A binder for this site has to cover a helical surface where aromatic rings and small hydrophobic groups lie among polar and positively charged side chains. It must bury the greasy parts without leaving polar groups short of partners.

The target is an RNase H type-1 domain-containing protein from the Parcubacteria group: MSIKKESGLRSGSRRASVTIYTDGGARGNPGPGGIGVVIYDAEGHVIKEHKAFLGFTTNNKAEYTAVIQALHIAQELQAERVRLLSDSRLIIEQLNRRFKVRDKDLAKLFTQVWNLAHSFRSVVFQHVRREQNKHADRLANEAMDAGTI

The starting design is a 90-residue minibinder that meets it with a beta sheet: QLLLFDDGFRAKRFLFYDEDEGYYYFVSLRRFRDGDGTSTFTVDILIVDDDDELDYKEAEFDGADAAADVAAYLDSLGLDSAELAAFLQQ

Co-folded model of the target and the binder:
């Protein structure tokens, strides 16, 4: 007997397409920073939540750090295609190479994102309004609250 | 570093350092198999100098000579290696 199973039993960690929301910020800018990351599968279900305290940083560095950590998680999930959304117009325009990156610290972070993005079949960076980024924002705030008590 | 997919897509990244200029070249090569068995290559390069200034180069090559055209393009930039040549010969 030969069983041709389109097997729904292979549930592994592989996610061919994911949608990622990121947020990063720092209180006082510069000040205590945090990030939030939410990852959805192709069906719109949350499959990963991540937050981290960054210590002393700036808003823009935190935003880039959220993208970097999100792409590392996407690699661990074995994603092939990534759609990444941020409410930071600046970093989205920089990552899409519509704005130059003149700040040397941000250029180093940009370089990390560029290299990570090329480890996927595709990465699309897209701006989203703040109102549509509430989950990632909540995680970032939770991380900053926990790290600054 | 090497990405492989069932549809014949392949990708690999290379890092080169130019000691005379102090430049890093981050090179991403991608190959797409076309329906007629030929290939399209994209070349994406991020150049980072010792002051962290960024520059970019992009090129796309298709048709029967695409692999040779990629090799010539990268050679014109001083970028070659055995691993790069091996990727283009696949």
């Amino acid at each position: 007997m030969s069983i041709k199973k389109e097997s729904g039993l292979r549930s592994g960690s592989r996610r061919a397409s994911v949608t990622i929301y990121t947020d990063g910020g720092a209180r006082g800018n510069p000040g205590p920073g945090g990030i939030g990351v939410v990852i959805y599968d192709a069906e719109g279900h949350v499959i990963k939540e991540h937050k981290a305290f960054l210590g002393f940083t700036t808003n823009n560095k935190a935003e880039y750090t959220a993208v970097i950590q999100a792409l590392h998680i996407a690699q661990e999930l074995q994603a092939e295609r990534v759609r990444l959304l941020s409410d930071s117009r600046l970093i989205i325009e920089q990552l899409n190479r519509r704005f130059k990156v003149r700040d040397k610290d941000l250029a180093k972070l940009f370089t990390q994102v560029w290299n990570l993005a090329h480890s996927f079949r595709s990465v699309v960076f897209q701006h989203v309004r703040r109102e549509q980024n509430k989950h990632a924002d909540r995680l970032a705030n939770e991380a900053m609250d926990a790290g600054t008590i | 570093q090497l990405l492989l997919f069932d549809d014949g897509f392949r990708a690999k990244r290379f890092l080169f350092y130019d000691e005379d200029e102090g430049y890093y070249y981050f090179v991403s090569l991608r190959r797409f198999r076309d329906g007629d068995g030929t290939s399209t290559f994209t070349v994406d390069i991020l150049i980072v100098d010792d002051d962290d200034e960024l520059d970019y180069k992009e090129a796309e090559f298709d048709g029967a000579d695409a692999a040779a055209d990629v090799a010539a393009y990268l050679d014109s930039l001083g970028l070659d290696s055995a691993e790069l040549a091996a990727f283009l010969q696949q």

All structures and binding effects here are computed predictions rather than measurements. Each mutant is made from and compared with the baseline, the best design so far, and mutations are always in the binder.

## Mutant 1

Q: The binder's S28 hydrogen-bonds to and lies against the target's H118. What does S28T do?

A: Predicted binding is greatly reduced. T28 keeps both interactions, and although the binder's distant D52 loses its salt bridge to the target's K108, the contacts do not clearly explain so large a drop.

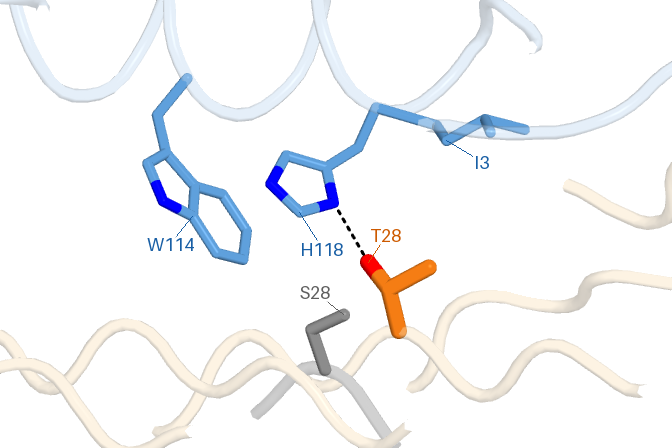
S28T near the target's W114 and H118, with the old side chain gray, the new one orange and target residues blue. Throughout, dashed lines are the polar contacts of just the one model drawn; the discussion ignores those that don't recur across predictions.

## Mutant 2

Q: D7 forms a salt bridge with the target's R121, and R30 hydrogen-bonds to the backbone of its F120. How do D7Y and R30F fare together?

A: They sharply reduce predicted binding, leaving no reliable pose. Losing the charge pair, the hydrogen bond or both may be responsible.

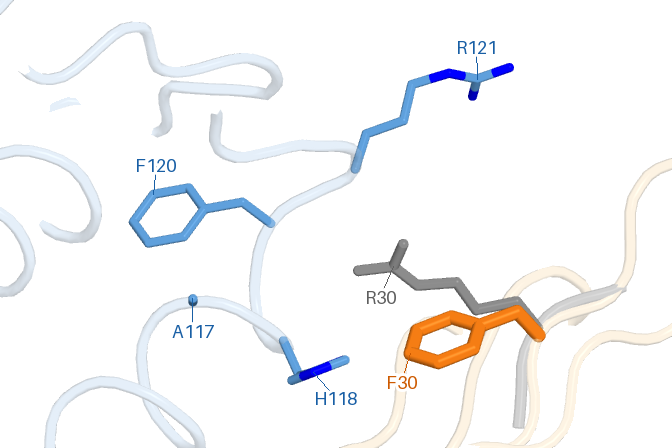
R30F, overlaid on the baseline pose, near the target's H118, F120 and R121.

## Mutant 3

Q: F26 rests on the target's T111, W114 and N115, and Y56 on its R97 and F110. What follows from F26M with Y56E?

A: Predicted binding is much reduced, and the binder's placement becomes uncertain. Glutamate could pair with R97 but would cover F110 poorly, though either mutation may be at fault.

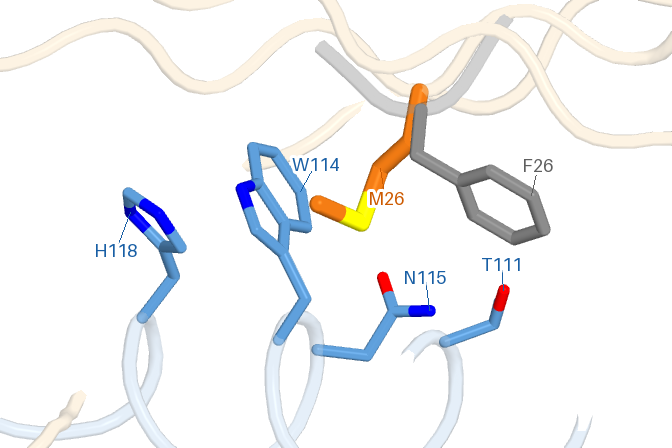
F26M, overlaid on the baseline pose, near the target's T111, W114 and N115.

## Mutant 4

Q: S28 and D44 both touch the target's H118. What happens with S28T and D44I?

A: The pair greatly reduces predicted binding and yields no dependable pose. S28T is already costly alone, so the effect of D44I is unknown.

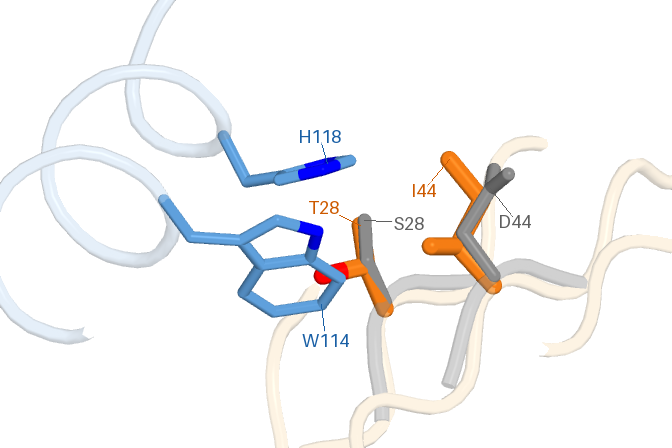
S28T and D44I, overlaid on the baseline pose, near the target's W114 and H118.

## Mutant 5

Q: R13 hydrogen-bonds to the backbone of the target's N115 and leans on its H118. What is the effect of R13Y?

A: Predicted binding is severely reduced. Y13 only grazes N115, suggesting that the rigid ring cannot bring its hydroxyl to the target's backbone.

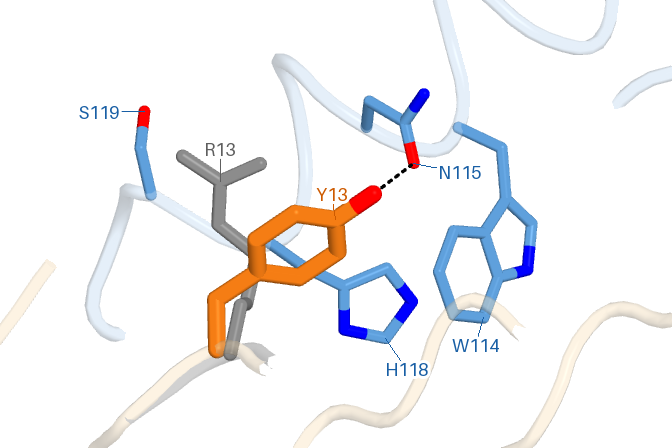
R13Y near the target's N115, H118 and S119.

## Mutant 6

Q: R13 reaches the target's N115 and H118, while L46 sits against its T111 and W114. What about R13K with L46F?

A: Again predicted binding is greatly reduced, with no trustworthy pose. Lysine may miss the backbone hydrogen bond, or phenylalanine may crowd W114.

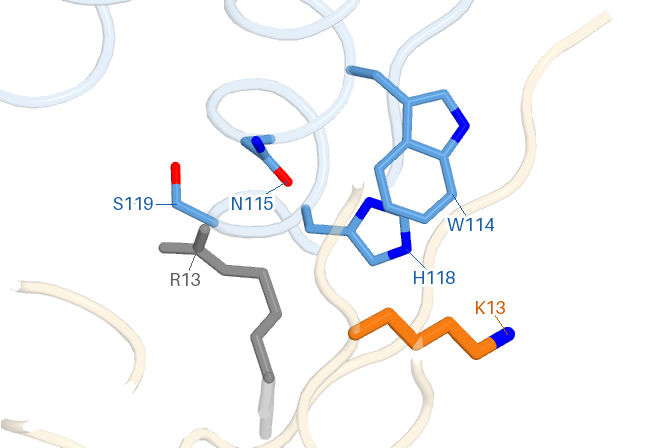
R13K near the target's N115, H118 and S119.

## Mutant 7

Q: D52 touches the target's K104 and forms a salt bridge with its K108. How does D52K fare?

A: Predicted binding is sharply reduced, and no clear pose emerges. A positive charge is probably repelled by these lysines.

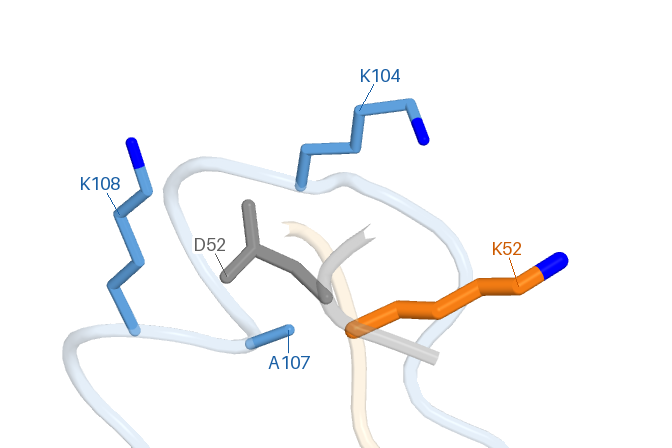
D52K, overlaid on the baseline pose, near the target's K104 and K108.

## Mutant 8

Q: F5 lies against the target's E80 and R121, and F26 against its T111, W114 and N115. What do F5I and F26V do?

A: Together they greatly reduce predicted binding and leave the pose unresolved. Smaller, branched side chains may cover too little surface at either position.

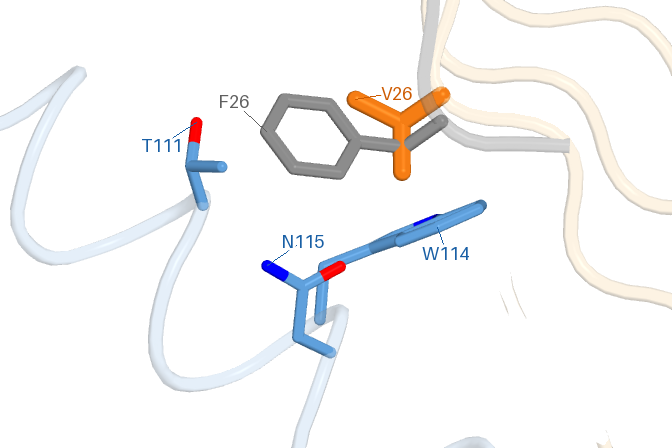
F26V near the target's T111, W114 and N115.

## Mutant 9

Q: F26 spans the target's T111, W114 and N115, and L54 contacts its V101, A107 and F110. What comes of F26L with L54I?

A: Predicted binding is much reduced. L26 retains only W114, I54 loses V101, and the binder's D52 loses its hold on K104 and its salt bridge to K108. Side-chain shape seems to matter even when hydrophobicity is kept.

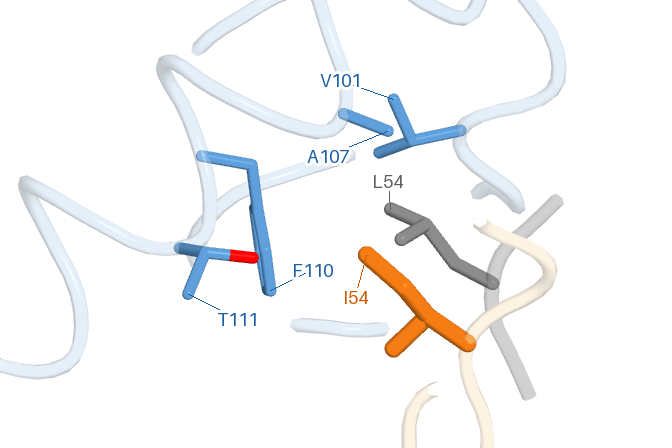
L54I near the target's V101, A107 and F110.

## Mutant 10

Q: With F26 covering the target's T111, W114 and N115, what does F26I do alone?

A: It reduces predicted binding. I26 touches only W114, although the binder's R13 gains contact with N115. Isoleucine probably offers N115 neither a broad face nor a polar partner.

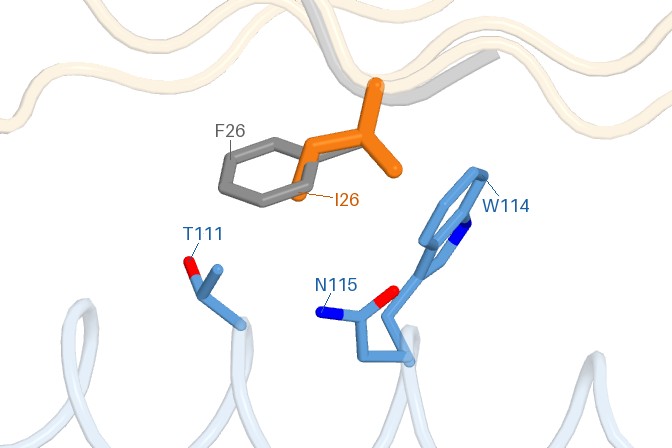
F26I near the target's T111, W114 and N115.

## Mutant 11

Q: D52 touches the target's K104 and pairs with its K108, while E53 has no lasting target contact. What results from D52G with E53D?

A: Predicted binding is essentially unchanged, and the baseline stays. G52 just brushes the target's K104 and A107, while D53 forms a salt bridge with K104, perhaps offsetting the one lost.

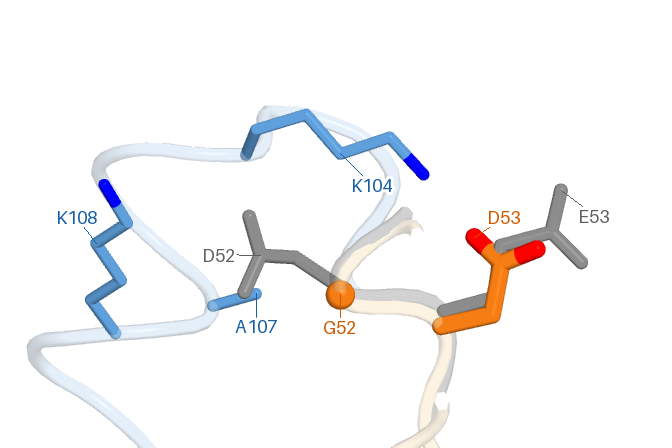
D52G and E53D near the target's K104, A107 and K108.

## Mutant 12

Q: D52 still sits against the target's K104 and K108. What does D52T do?

A: Predicted binding is greatly reduced, without a credible pose. Since glycine is tolerated alongside E53D, threonine's branched shape may matter as well as the lost charge.

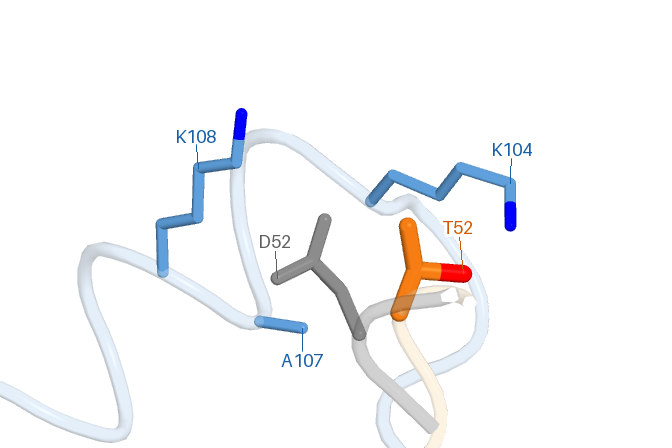
D52T, overlaid on the baseline pose, near the target's K104 and K108.

## Mutant 13

Q: R13 bonds to the backbone of the target's N115 and rests on its H118. How does R13N fare?

A: Predicted binding is improved, and R13N enters the baseline. N13 hydrogen-bonds to the backbone of H118. A short amide may reach the helix backbone more easily than tyrosine, and with less flexibility to give up than arginine or lysine.

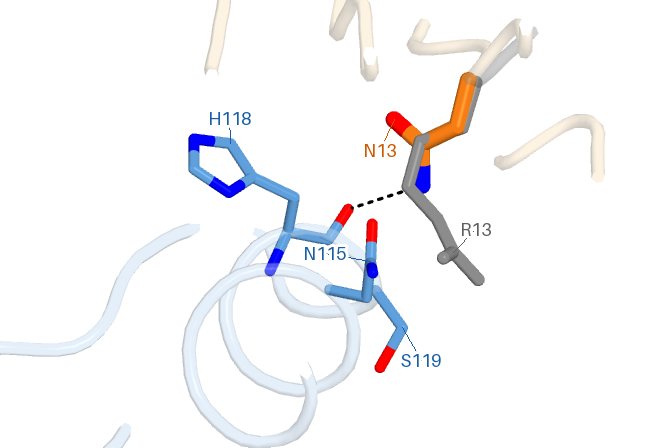
R13N near the target's N115, H118 and S119.

## Mutant 14

Q: F5 contacts the target's E80 and R121, and Y56 its R97 and F110. What do F5L and Y56D do?

A: They sharply reduce predicted binding. The pose shifts, L5 has no lasting contact, and D56 forms a salt bridge with R97 but leaves F110. The binder's D7 also loses its pairing with the target's R121. The new charge pair apparently cannot repay these losses.

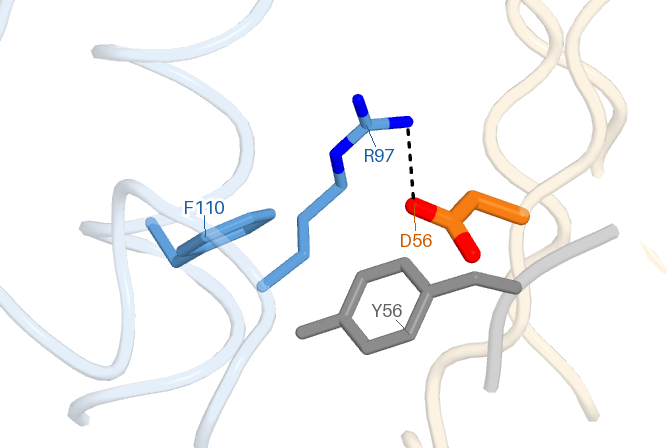
Y56D near the target's R97 and F110.

## Mutant 15

Q: F26 covers the target's T111, W114 and N115, and D52 now simply rests on its K104 and K108. What follows from F26N with D52G?

A: Predicted binding is improved, and both mutations join R13N in the baseline. N26 lies against W114 and N115 and hydrogen-bonds to the latter, while G52 scarcely meets the target. In a shifted pose, the binder's F9 and A11 gain the target's F120 and S119, and N13 switches to the backbone of N115. The amide may supply the polar partner that isoleucine lacks, but neither mutation is tested alone.

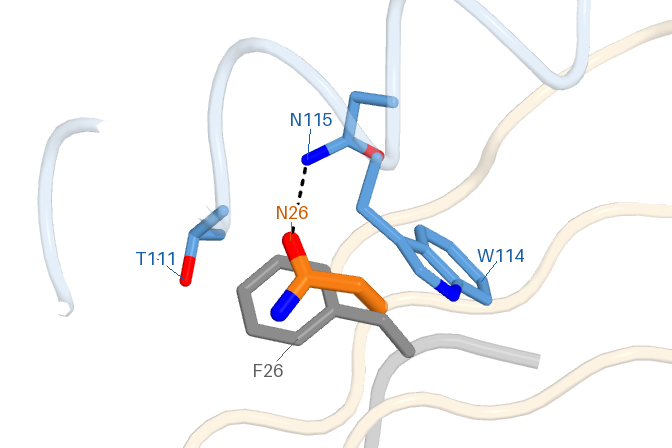
F26N near the target's T111, W114 and N115.

## Mutant 16

Q: L3 touches the target's S119, and Y56 its R97 and F110. What happens with L3Y and Y56D?

A: Predicted binding is reduced. The pose moves, Y3 finds no stable contact, and the binder's A11 leaves S119. D56 again pairs with R97 and gives up F110, a plausible cost, though L3Y may contribute.

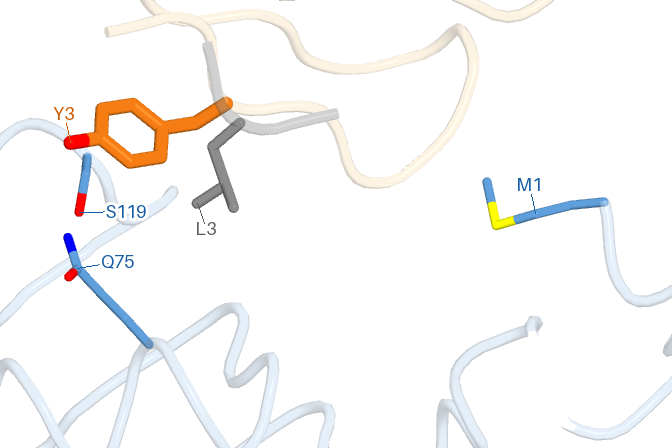
L3Y near the target's M1, Q75 and S119.

## Mutant 17

Q: F5 rests on the target's E80, and D50 grazes its K104. What do F5Y and D50E do?

A: They leave predicted binding about the same, so neither is kept. Y5 has no persistent contact, while E50 makes a backbone hydrogen bond with K104. These effects may be small or may cancel.

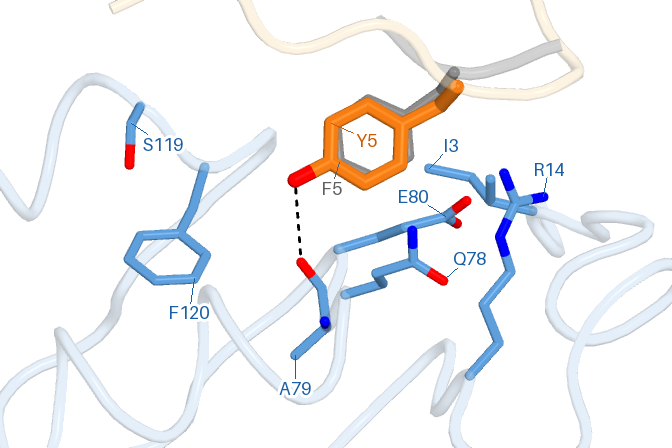
F5Y near the target's A79, E80 and F120.

## What the target favors

The best design is mutant 15, which carries R13N, F26N and D52G and has a confidently modelled interface and better predicted binding than the start: QLLLFDDGFRAKNFLFYDEDEGYYYNVSLRRFRDGDGTSTFTVDILIVDDDGELDYKEAEFDGADAAADVAAYLDSLGLDSAELAAFLQQ

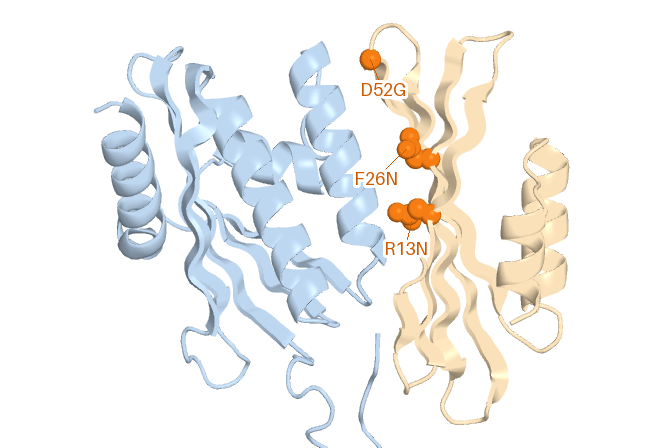
The final complex, with the target pale blue, the binder pale orange and side chains that differ from the start as orange spheres.

The predictions favor hydrophobic cover for the target's V101, F110 and W114, supplied by the binder's L46, L54 and Y56. Beside the target's N115 they favor short amides: asparagine at binder position 13 and, at least together with G52, at 26. The binder's small S28, with D44, fits against the target's W114 and H118, while R30 bonds to the backbone of its F120. At the edges, the binder's D7 and E58 pair with the target's R121 and R97, and L3, F5 and F9 add packing, though none of these is tested alone.

The predictions argue against threonine at binder position 28, tyrosine at 13, isoleucine at 26, and lysine or threonine at 52. Acids at 56 also fare poorly, always in double mutants, suggesting that a salt bridge to the target's R97 is no substitute for a ring over its F110.